# A nanobody against the tryptophan synthase alpha chain

The starting design is a 117-residue nanobody that sits against a largely helical patch of its target, the tryptophan synthase alpha chain from Chloroflexota. Every structure and binding outcome here comes from computational prediction, and none is measured.

Target sequence: MNRIDAAFAARPAFMPYFPLGYPTPEISVDVIEALAKNGADLIEVGVPFSDPLADGPVIQRATQIALQNGMTVARALAAVRELRARGVTIPLVLMSYYNPLMAASRGLPRLALDAAHAGADGFIVPDLPPEEAAEFEAAINPLPQIRMLAPTTPAQRIHTITQNARGFLYLVSLTGVTGARHHLPEGLPDFVARVRAVQTRHGASLALCVGFGISTPEQARAVGQLADGVIVGSACVKTVGEAPDPARAAGAFARAFKAAIADLTGL

Starting binder sequence: QLQLVESGGGLVQAGGSMRLSCAASGSNIYDVIGWHRQAPGKQRELVALIALSYPVYDDSVKGRFTISRDNTKNTVYLQMNSLKVEDTAVYYCARRGPRRRSGFDYWGQGTQVTVSS

Here is the predicted structure of the unmutated complex.
């Protein structure tokens, strides 16, 4: 059983995002370690990229700072290796756009070996849909590319995207720019239900993880009642990255979000 | 405490209709509730399921069967029209289990449906 499958043995999972290199390379590693040791069940580890089409303004700013600090794919893998040396045992999934991965100086087969050696568990590549991903997925095997679904994805396509998918399924917003709010996006329960119905019909059972509309522990709890994982992006980056002591703030952030969903895992 | 109690089965002529009920007391509104059937000597097979308000059907019953949910009664229905002899089976109501498990993990006792030619 790989680390990702093990992380979803108890659901819902708390899954924060944080970019490497922000506010500094060293602090970003301290933050991710603190998230992992204080309740995160899986961490999306951001690899910075200069044209982040899917990212909102908080993550865009953090990514720009990480690039100014000299963060690269190679340095991101070294950071993953360091996190493993510090005793981080939960899944670390690299979130990157496709061009930086392709530009890695030693090509995709070497990237895949280096990522596995460093202890990464998979990839999220927002600009690489499954129909265009055959070469990439072949090169990174056995590490999964996490597949994404949007509210507009038709039922037939849900089945196609989830067929042979590994890891978890990432349910995303079409806009990606919805600000922090007290309420869940309208239609989220129906979206999750539709994906769950289709995958159940075809005997699939991958964890369904929601990565939008979550900025508070209360919202994480509300999402956790209907989803298998709660992904917290811009709220984590803002609250933790802007704190006077980011690693301490990361610990407190993780404890608060995990506490909000902890009693749901017995359901 | 979850309980799934099926009712409404019986004998019906081919071409006829029948409605099965599954009283799903104690179920979570986000649970997937499904109807399965098992003919003698055959494996149990999914007939239809409903997640929240979204129904999904096996191809063999699409257009003839309708699954629906009444949240006020905590009951899931299977309306079976244009019944065929091959629809003869024990029909089971099932729930897709707790979030830590996959598949259907809680089953009712079943109700017999017999379609005569």
């Amino acid at each position: 059983m790989n680390r990702i499958d093990a992380a979803f043995a108890a659901r819902p999972a708390f899954m924060p995002y944080f970019p490497l290199g922000y506010p500094t390379p060293e602090i970003s590693v301290d933050v991710i370690e603190a998230l992992a040791k204080n309740g995160a069940d899986l961490i999306e580890v951001g690899v910075p990229f200069s044209d982040p089409l899917a990212d909102g303004p908080v993550i865009q700013r953090a990514t720009q700072i990480a690039l100014q600090n000299g963060m690269t794919v190679a340095r991101a893998l070294a950071a993953v290796r360091e996190l493993r040396a510090r005793g981080v045992t939960i899944p670390l999934v690299l979130m990157s756009y496709y061009n930086p991965l392709m530009a890695a100086s030693r090509g995709l087969p070497r990237l895949a070996l280096d990522a596995a050696h460093a202890g990464a568990d998979g990839f999220i590549v927002p600009d690489l849909p499954p129909e265009e991903a055959a070469e990439f997925e072949a090169a990174i095997n056995p590490l999964p590319q996490i597949r994404m679904l949007a509210p507009t994805t038709p039922a037939q396509r849900i089945h196609t995207i989830t067929q042979n998918a590994r890891g978890f399924l990432y349910l995303v917003s079409l806009t990606g720019v919805t600000g922090a709010r007290h309420h869940l996006p309208e239609g989220l329960p129906d979206f999750v239900a539709r994906v769950r119905a289709v995958q159940t019909r075809h005997g699939a059972s991958l964890a369904l993880c929601v990565g939008f509309g979550i900025s508070t522990p209360e919202q994480a709890r509300a999402v956790g009642q209907l989803a298998d994982g709660v992904i917290v992006g811009s709220a984590c980056v803002k609250t933790v990255g802007e704190a006077p002591d980011p690693a301490r703030a990361a610990g407190a952030f993780a404890r608060a979000f995990k506490a909000a969903i902890a009693d749901l895992t017995g359901l | 405490q979850l309980q799934l109690v099926e009712s409404g089965g019986g004998l019906v002529q081919a071409g006829g209709s029948m409605r099965l009920s599954c009283a799903a007391s104690g179920s979570n509104i986000y649970d997937v509730i499904g109807w399965h059937r098992q003919a003698p000597g055959k494996q149990r097979e999914l007939v239809a399921l409903i997640a929240l308000s979204y129904p999904v059907y096996d191809d063999s019953v699409k257009g003839r069967f309708t699954i629906s949910r009444d949240n006020t009664k905590n009951t899931v229905y299977l309306q079976m029209n244009s019944l065929k002899v091959e629809d003869t089976a024990v029909y089971y109501c099932a729930r897709r289990g707790p979030r830590r498990r996959s598949g259907f993990d809680y089953w009712g006792q079943g109700t017999q449906v017999t379609v005569s030619s």

Residues are numbered sequentially along each chain, without an antibody numbering scheme, and all substitutions are in the binder.

The binder's CDR2 lies along the target helix running from Pro189 to Arg201, with binder Asp58 forming a salt bridge to that arginine. In CDR1, Tyr30 and Val32 rest on target Leu226 and Arg196, respectively. CDR3 touches target Arg196 and Thr200 and reaches across to Arg11, Leu264 and Leu267. Each mutant is built on and compared with the baseline, meaning the best design so far.

## CDR2 along the helix

What is the call on Ala51Ile: keep, cut or indifferent?

Cut; predicted binding worsens. Binder Ala51 nestles against target Ala193 and Ala197, whereas the mutant cannot be placed reliably on the target. A plausible inference is that this close meeting of alanines leaves too little room for a larger side chain.

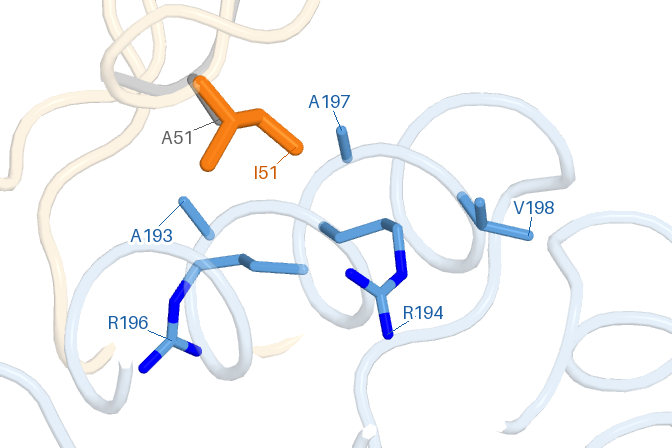
Ala51Ile is overlaid on the baseline pose near target Ala193 and Ala197, with the old side chain gray, the new one orange and target residues blue. The close-ups each come from a single predicted structure, whose polar contacts are dashed; the text follows the consensus of the predictions, so the two can differ.

What binding outcome is expected from Val56Phe, relative to the baseline?

Binding is predicted to be impaired, so valine stays. It contacts target Ala197 and Arg201, and the mutant has no dependable bound structure. The phenyl ring may be too bulky beside the arginine that pairs with binder Asp58.

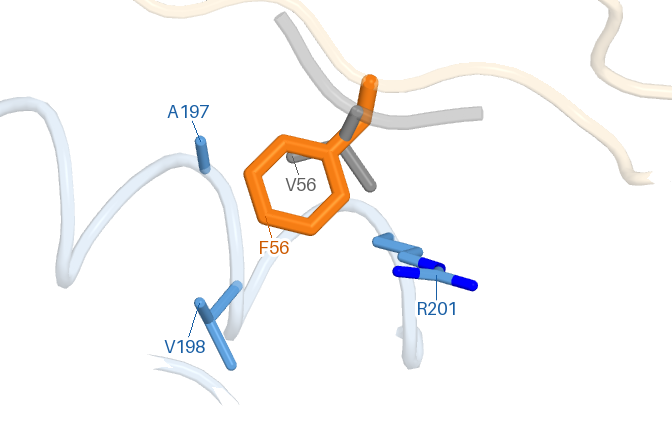
Val56Phe is shown with target Ala197, Val198 and Arg201.

How would you describe the impact of Leu52Met on binding?

Negative, by prediction, and leucine is retained. Binder Leu52 leans on target Pro189 and Ala193, but with methionine the binding arrangement is uncertain. Both are hydrophobic, so leucine's branched, less flexible shape may be what suits this spot.

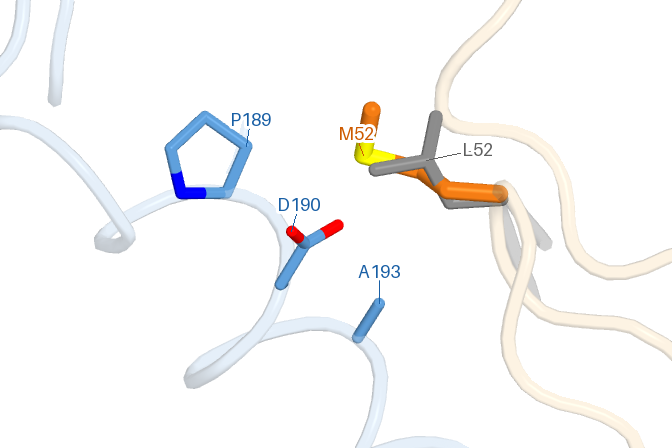
Leu52Met is shown with target Pro189, Asp190 and Ala193.

## The tyrosines of CDR1 and CDR2

Is there any binding benefit from Tyr30Leu?

Neither benefit nor harm is predicted, so the baseline keeps tyrosine. Leucine takes over the contact with target Leu226, suggesting that it needs nonpolar surface but not necessarily a ring. Binder Arg99 also gains a hydrogen bond to the backbone of target Gly224, with no net improvement.

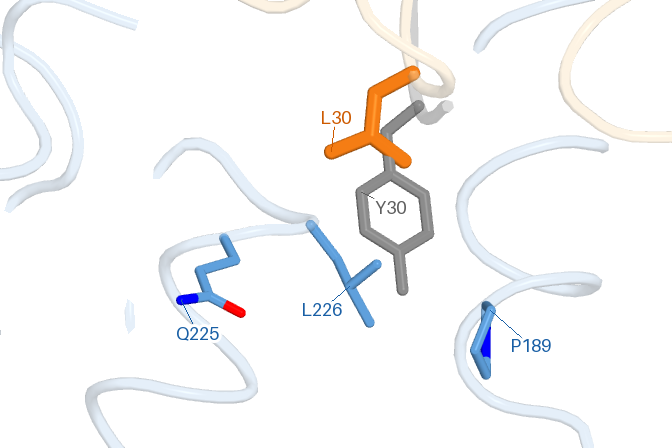
Tyr30Leu is shown with target Pro189, Gln225 and Leu226.

Would Tyr54Leu leave the nanobody binding any differently from the baseline?

Yes, it is expected to bind more weakly, and the substitution is dropped. Binder Tyr54 lies against target Arg194 and Ala197, while the mutant's placement is too uncertain to assign contacts. A flat ring can cover the long side chain of an arginine, a fit that leucine may not reproduce.

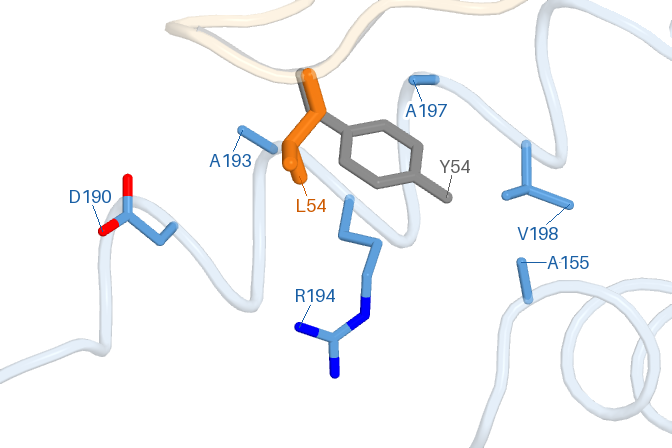
Tyr54Leu is overlaid on the baseline pose near target Arg194, Ala197 and Val198.

After Tyr30Glu, how well does the nanobody bind?

Less well than before, according to the prediction, so tyrosine remains. It rests on target Leu226, and no trustworthy bound structure emerges with glutamate. Since leucine is tolerated here, the likely difficulty is putting a charged carboxylate against a nonpolar partner.

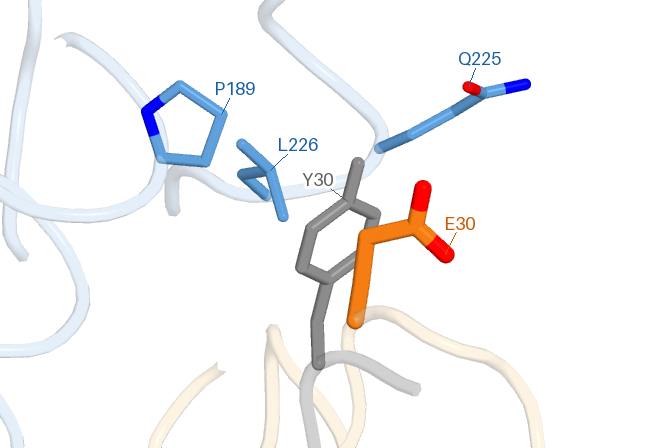
Tyr30Glu is shown with target Pro189, Gln225 and Leu226.

## The CDR3 loop

Is Pro98Gln one to keep, one to cut, or a matter of indifference?

Indifferent; predicted binding is flat, and the starting design is still the baseline. Proline touches target Leu267. Glutamine instead hydrogen-bonds through its own backbone to target Arg196 and makes a hydrogen bond to the backbone of target Gln225. Polar groups give up bonds to water when they pair, which may explain the even trade.

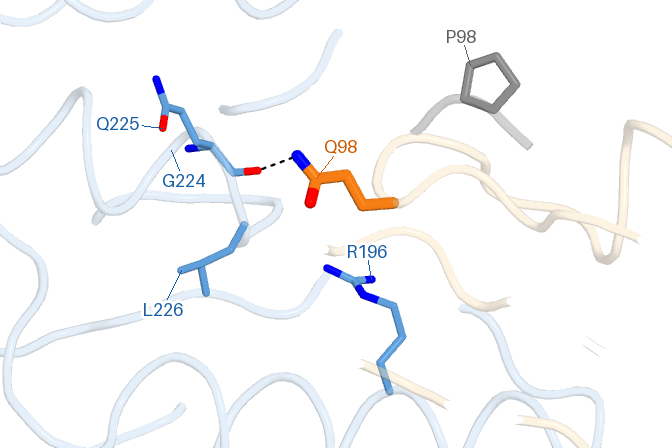
Pro98Gln is shown near target Arg196, Gln225 and Leu226, with the baseline binder overlaid on the mutant's pose.

Relative to the baseline, what should be expected of Arg99His?

Predicted binding is greatly improved, and this mutant becomes the baseline. Arginine contacts target Arg11 and Leu267 and hydrogen-bonds to the backbone of target Leu264. Histidine sits against target Arg11 and Pro12 and hydrogen-bonds to the backbones of target Gly224 and Ala227.

The compact, mostly neutral ring probably fits these backbone groups while easing repulsion from target Arg11. Elsewhere, binder Arg101 gains contact with that arginine, and binder Val32 loses contact with target Arg196.

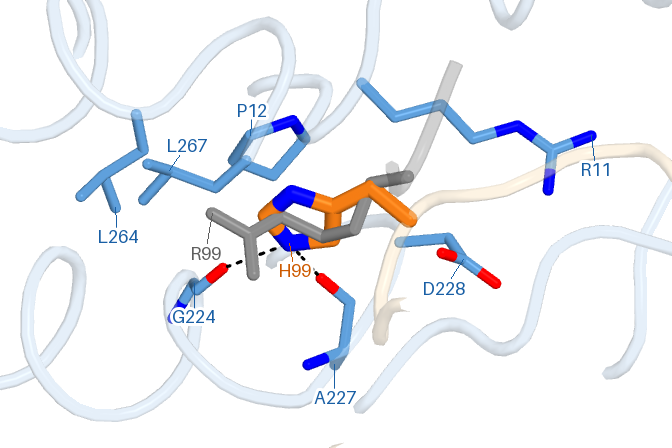
Arg99His is shown with target Arg11, Pro12, Gly224, Ala227, Leu264 and Leu267.

What impact does Arg96Tyr have on binding?

A strongly negative one is predicted, so arginine stays. In the baseline, binder Arg96 touches and hydrogen-bonds to target Thr200 and also bonds to the backbone of target Ala204. The mutant yields no reliable arrangement. Arginine's reach and hydrogen bonding seem to outweigh the cost of its like-charged neighbor, target Arg196.

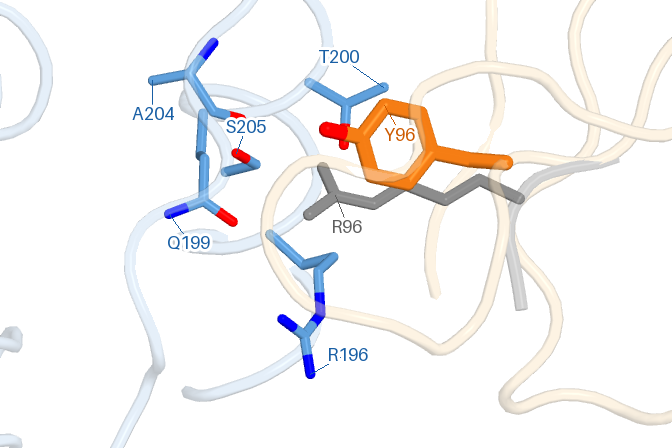
Arg96Tyr is overlaid on the baseline pose near target Arg196, Thr200 and Ala204.

Does Pro98Val bring any binding benefit?

Yes, a predicted benefit, and Val98 joins His99 in the baseline. Proline by now has a backbone hydrogen bond to target Arg196, which valine preserves while adding contact with target Leu226. That hydrophobic contact may supply what glutamine does not, although the glutamine mutant is built on a different baseline.

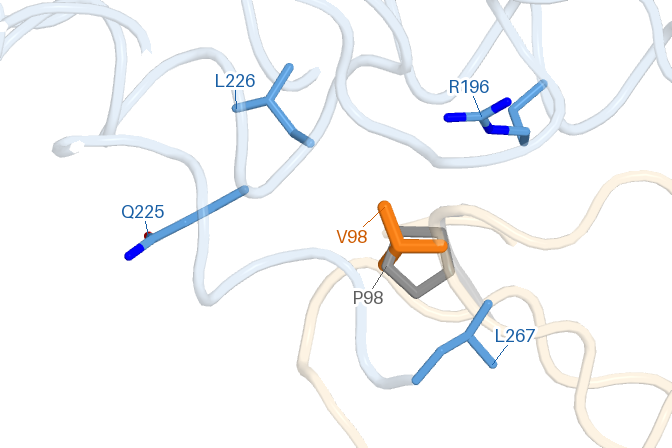
Pro98Val is shown with target Arg196, Gln225, Leu226 and Leu267.

## The helix face around target Ala197

Would the nanobody bind any differently with Tyr54Trp?

Yes, far more weakly by prediction, so the baseline is unchanged. Both rings lie against target Arg194 and Ala197, so the contacts alone do not explain the loss. With leucine also unfavorable, the position appears to prefer tyrosine's particular size and shape.

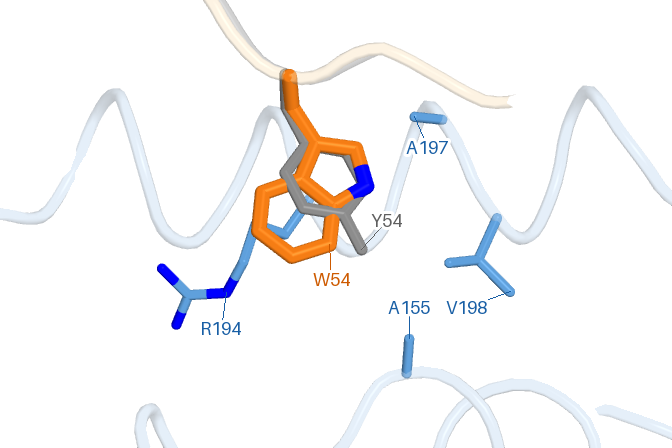
Tyr54Trp is shown with target Ala155, Arg194, Ala197 and Val198.

How well does the nanobody bind after Ala51Met?

It is expected to bind much less well than before, and alanine is kept. Alanine meets target Ala193 and Ala197, whereas methionine meets target Ala193 and Arg196. Together with the isoleucine result, this suggests that larger side chains cannot settle into the space alanine fills.

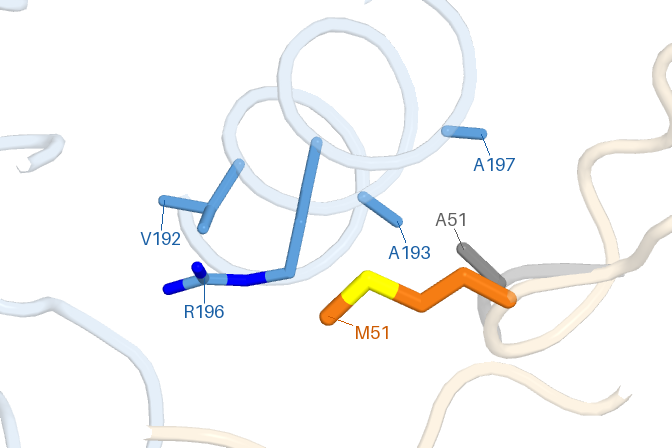
Ala51Met is shown with target Val192, Ala193, Arg196 and Ala197.

## CDR3 beside target Arg11

Keep, cut or indifferent: what is the call on His99Trp?

Cut; computed binding worsens. Tryptophan retains histidine's contacts with target Arg11 and Pro12 and its hydrogen bonds to target Gly224 and Ala227, and adds packing against target Gln225 and Leu264. However, histidine in this baseline also hydrogen-bonds to the backbone of target Leu264. That bond disappears, as does the one from binder Val98 to target Arg196. The larger ring may gain its extra contact by nudging the loop out of place.

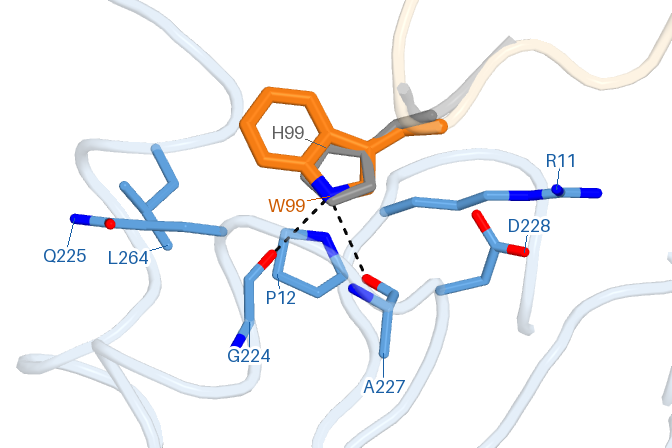
His99Trp is shown with target Arg11, Pro12, Gly224, Gln225, Ala227 and Leu264.

What is the expected binding outcome of Arg100Ser against the baseline?

Binding is predicted to improve, and serine is carried forward. Arginine only grazes target Arg11, Gly266 and Leu267, and serine just brushes target Arg11, so direct contacts offer little explanation. Removing a positive charge near that target arginine may help.

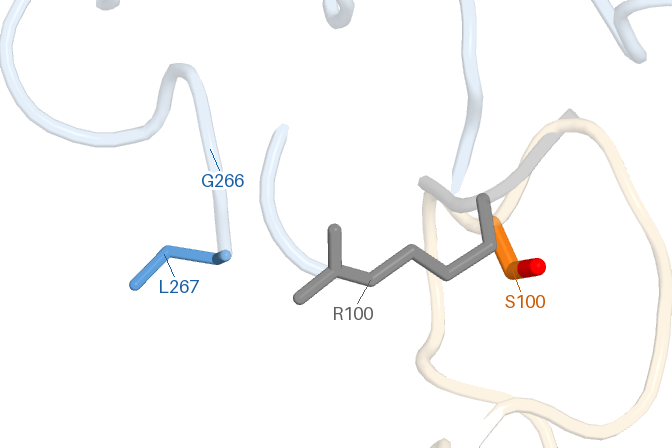
Arg100Ser is shown with target Gly266 and Leu267.

## The whole interface

The best design of the series is Pro98Val+Arg99His+Arg100Ser. It is predicted to bind far better than the starting design, and its interface is modelled with confidence.

Final binder sequence: QLQLVESGGGLVQAGGSMRLSCAASGSNIYDVIGWHRQAPGKQRELVALIALSYPVYDDSVKGRFTISRDNTKNTVYLQMNSLKVEDTAVYYCARRGVHSRSGFDYWGQGTQVTVSS

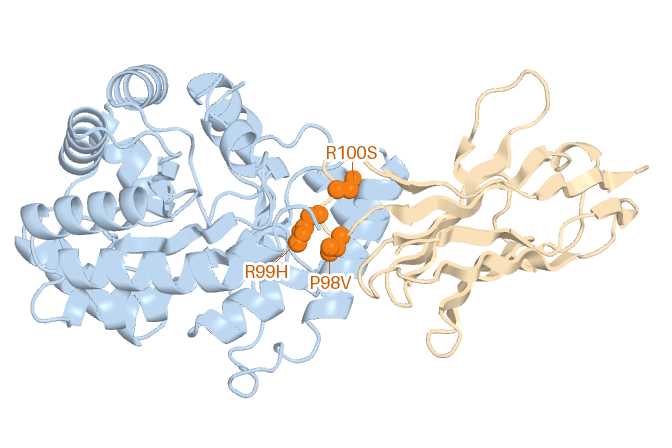
The final complex is shown with the target pale blue, the binder pale orange and the side chains of Pro98Val+Arg99His+Arg100Ser as orange spheres.

Along the target helix, the predictions favor a closely fitted CDR2: small Ala51, branched Leu52 and Val56, and the ring of Tyr54. Binder Leu46, Leu49 and Asp58 also engage target Arg201, though no mutant tests them. Binder position 30 needs nonpolar surface against target Leu226, which tyrosine or leucine can provide.

In CDR3, the predictions favor Arg96 hydrogen-bonding to target Thr200, a small hydrophobic Val98 against target Leu226, a compact His99 bonding to the backbones of target Gly224 and Ala227, and a small, neutral Ser100. They argue against extra bulk at binder positions 51 and 56, methionine at 52, leucine or tryptophan at 54, glutamate at 30, tyrosine at 96, tryptophan at 99, and arginine at 99 or 100 beside the target's own Arg11.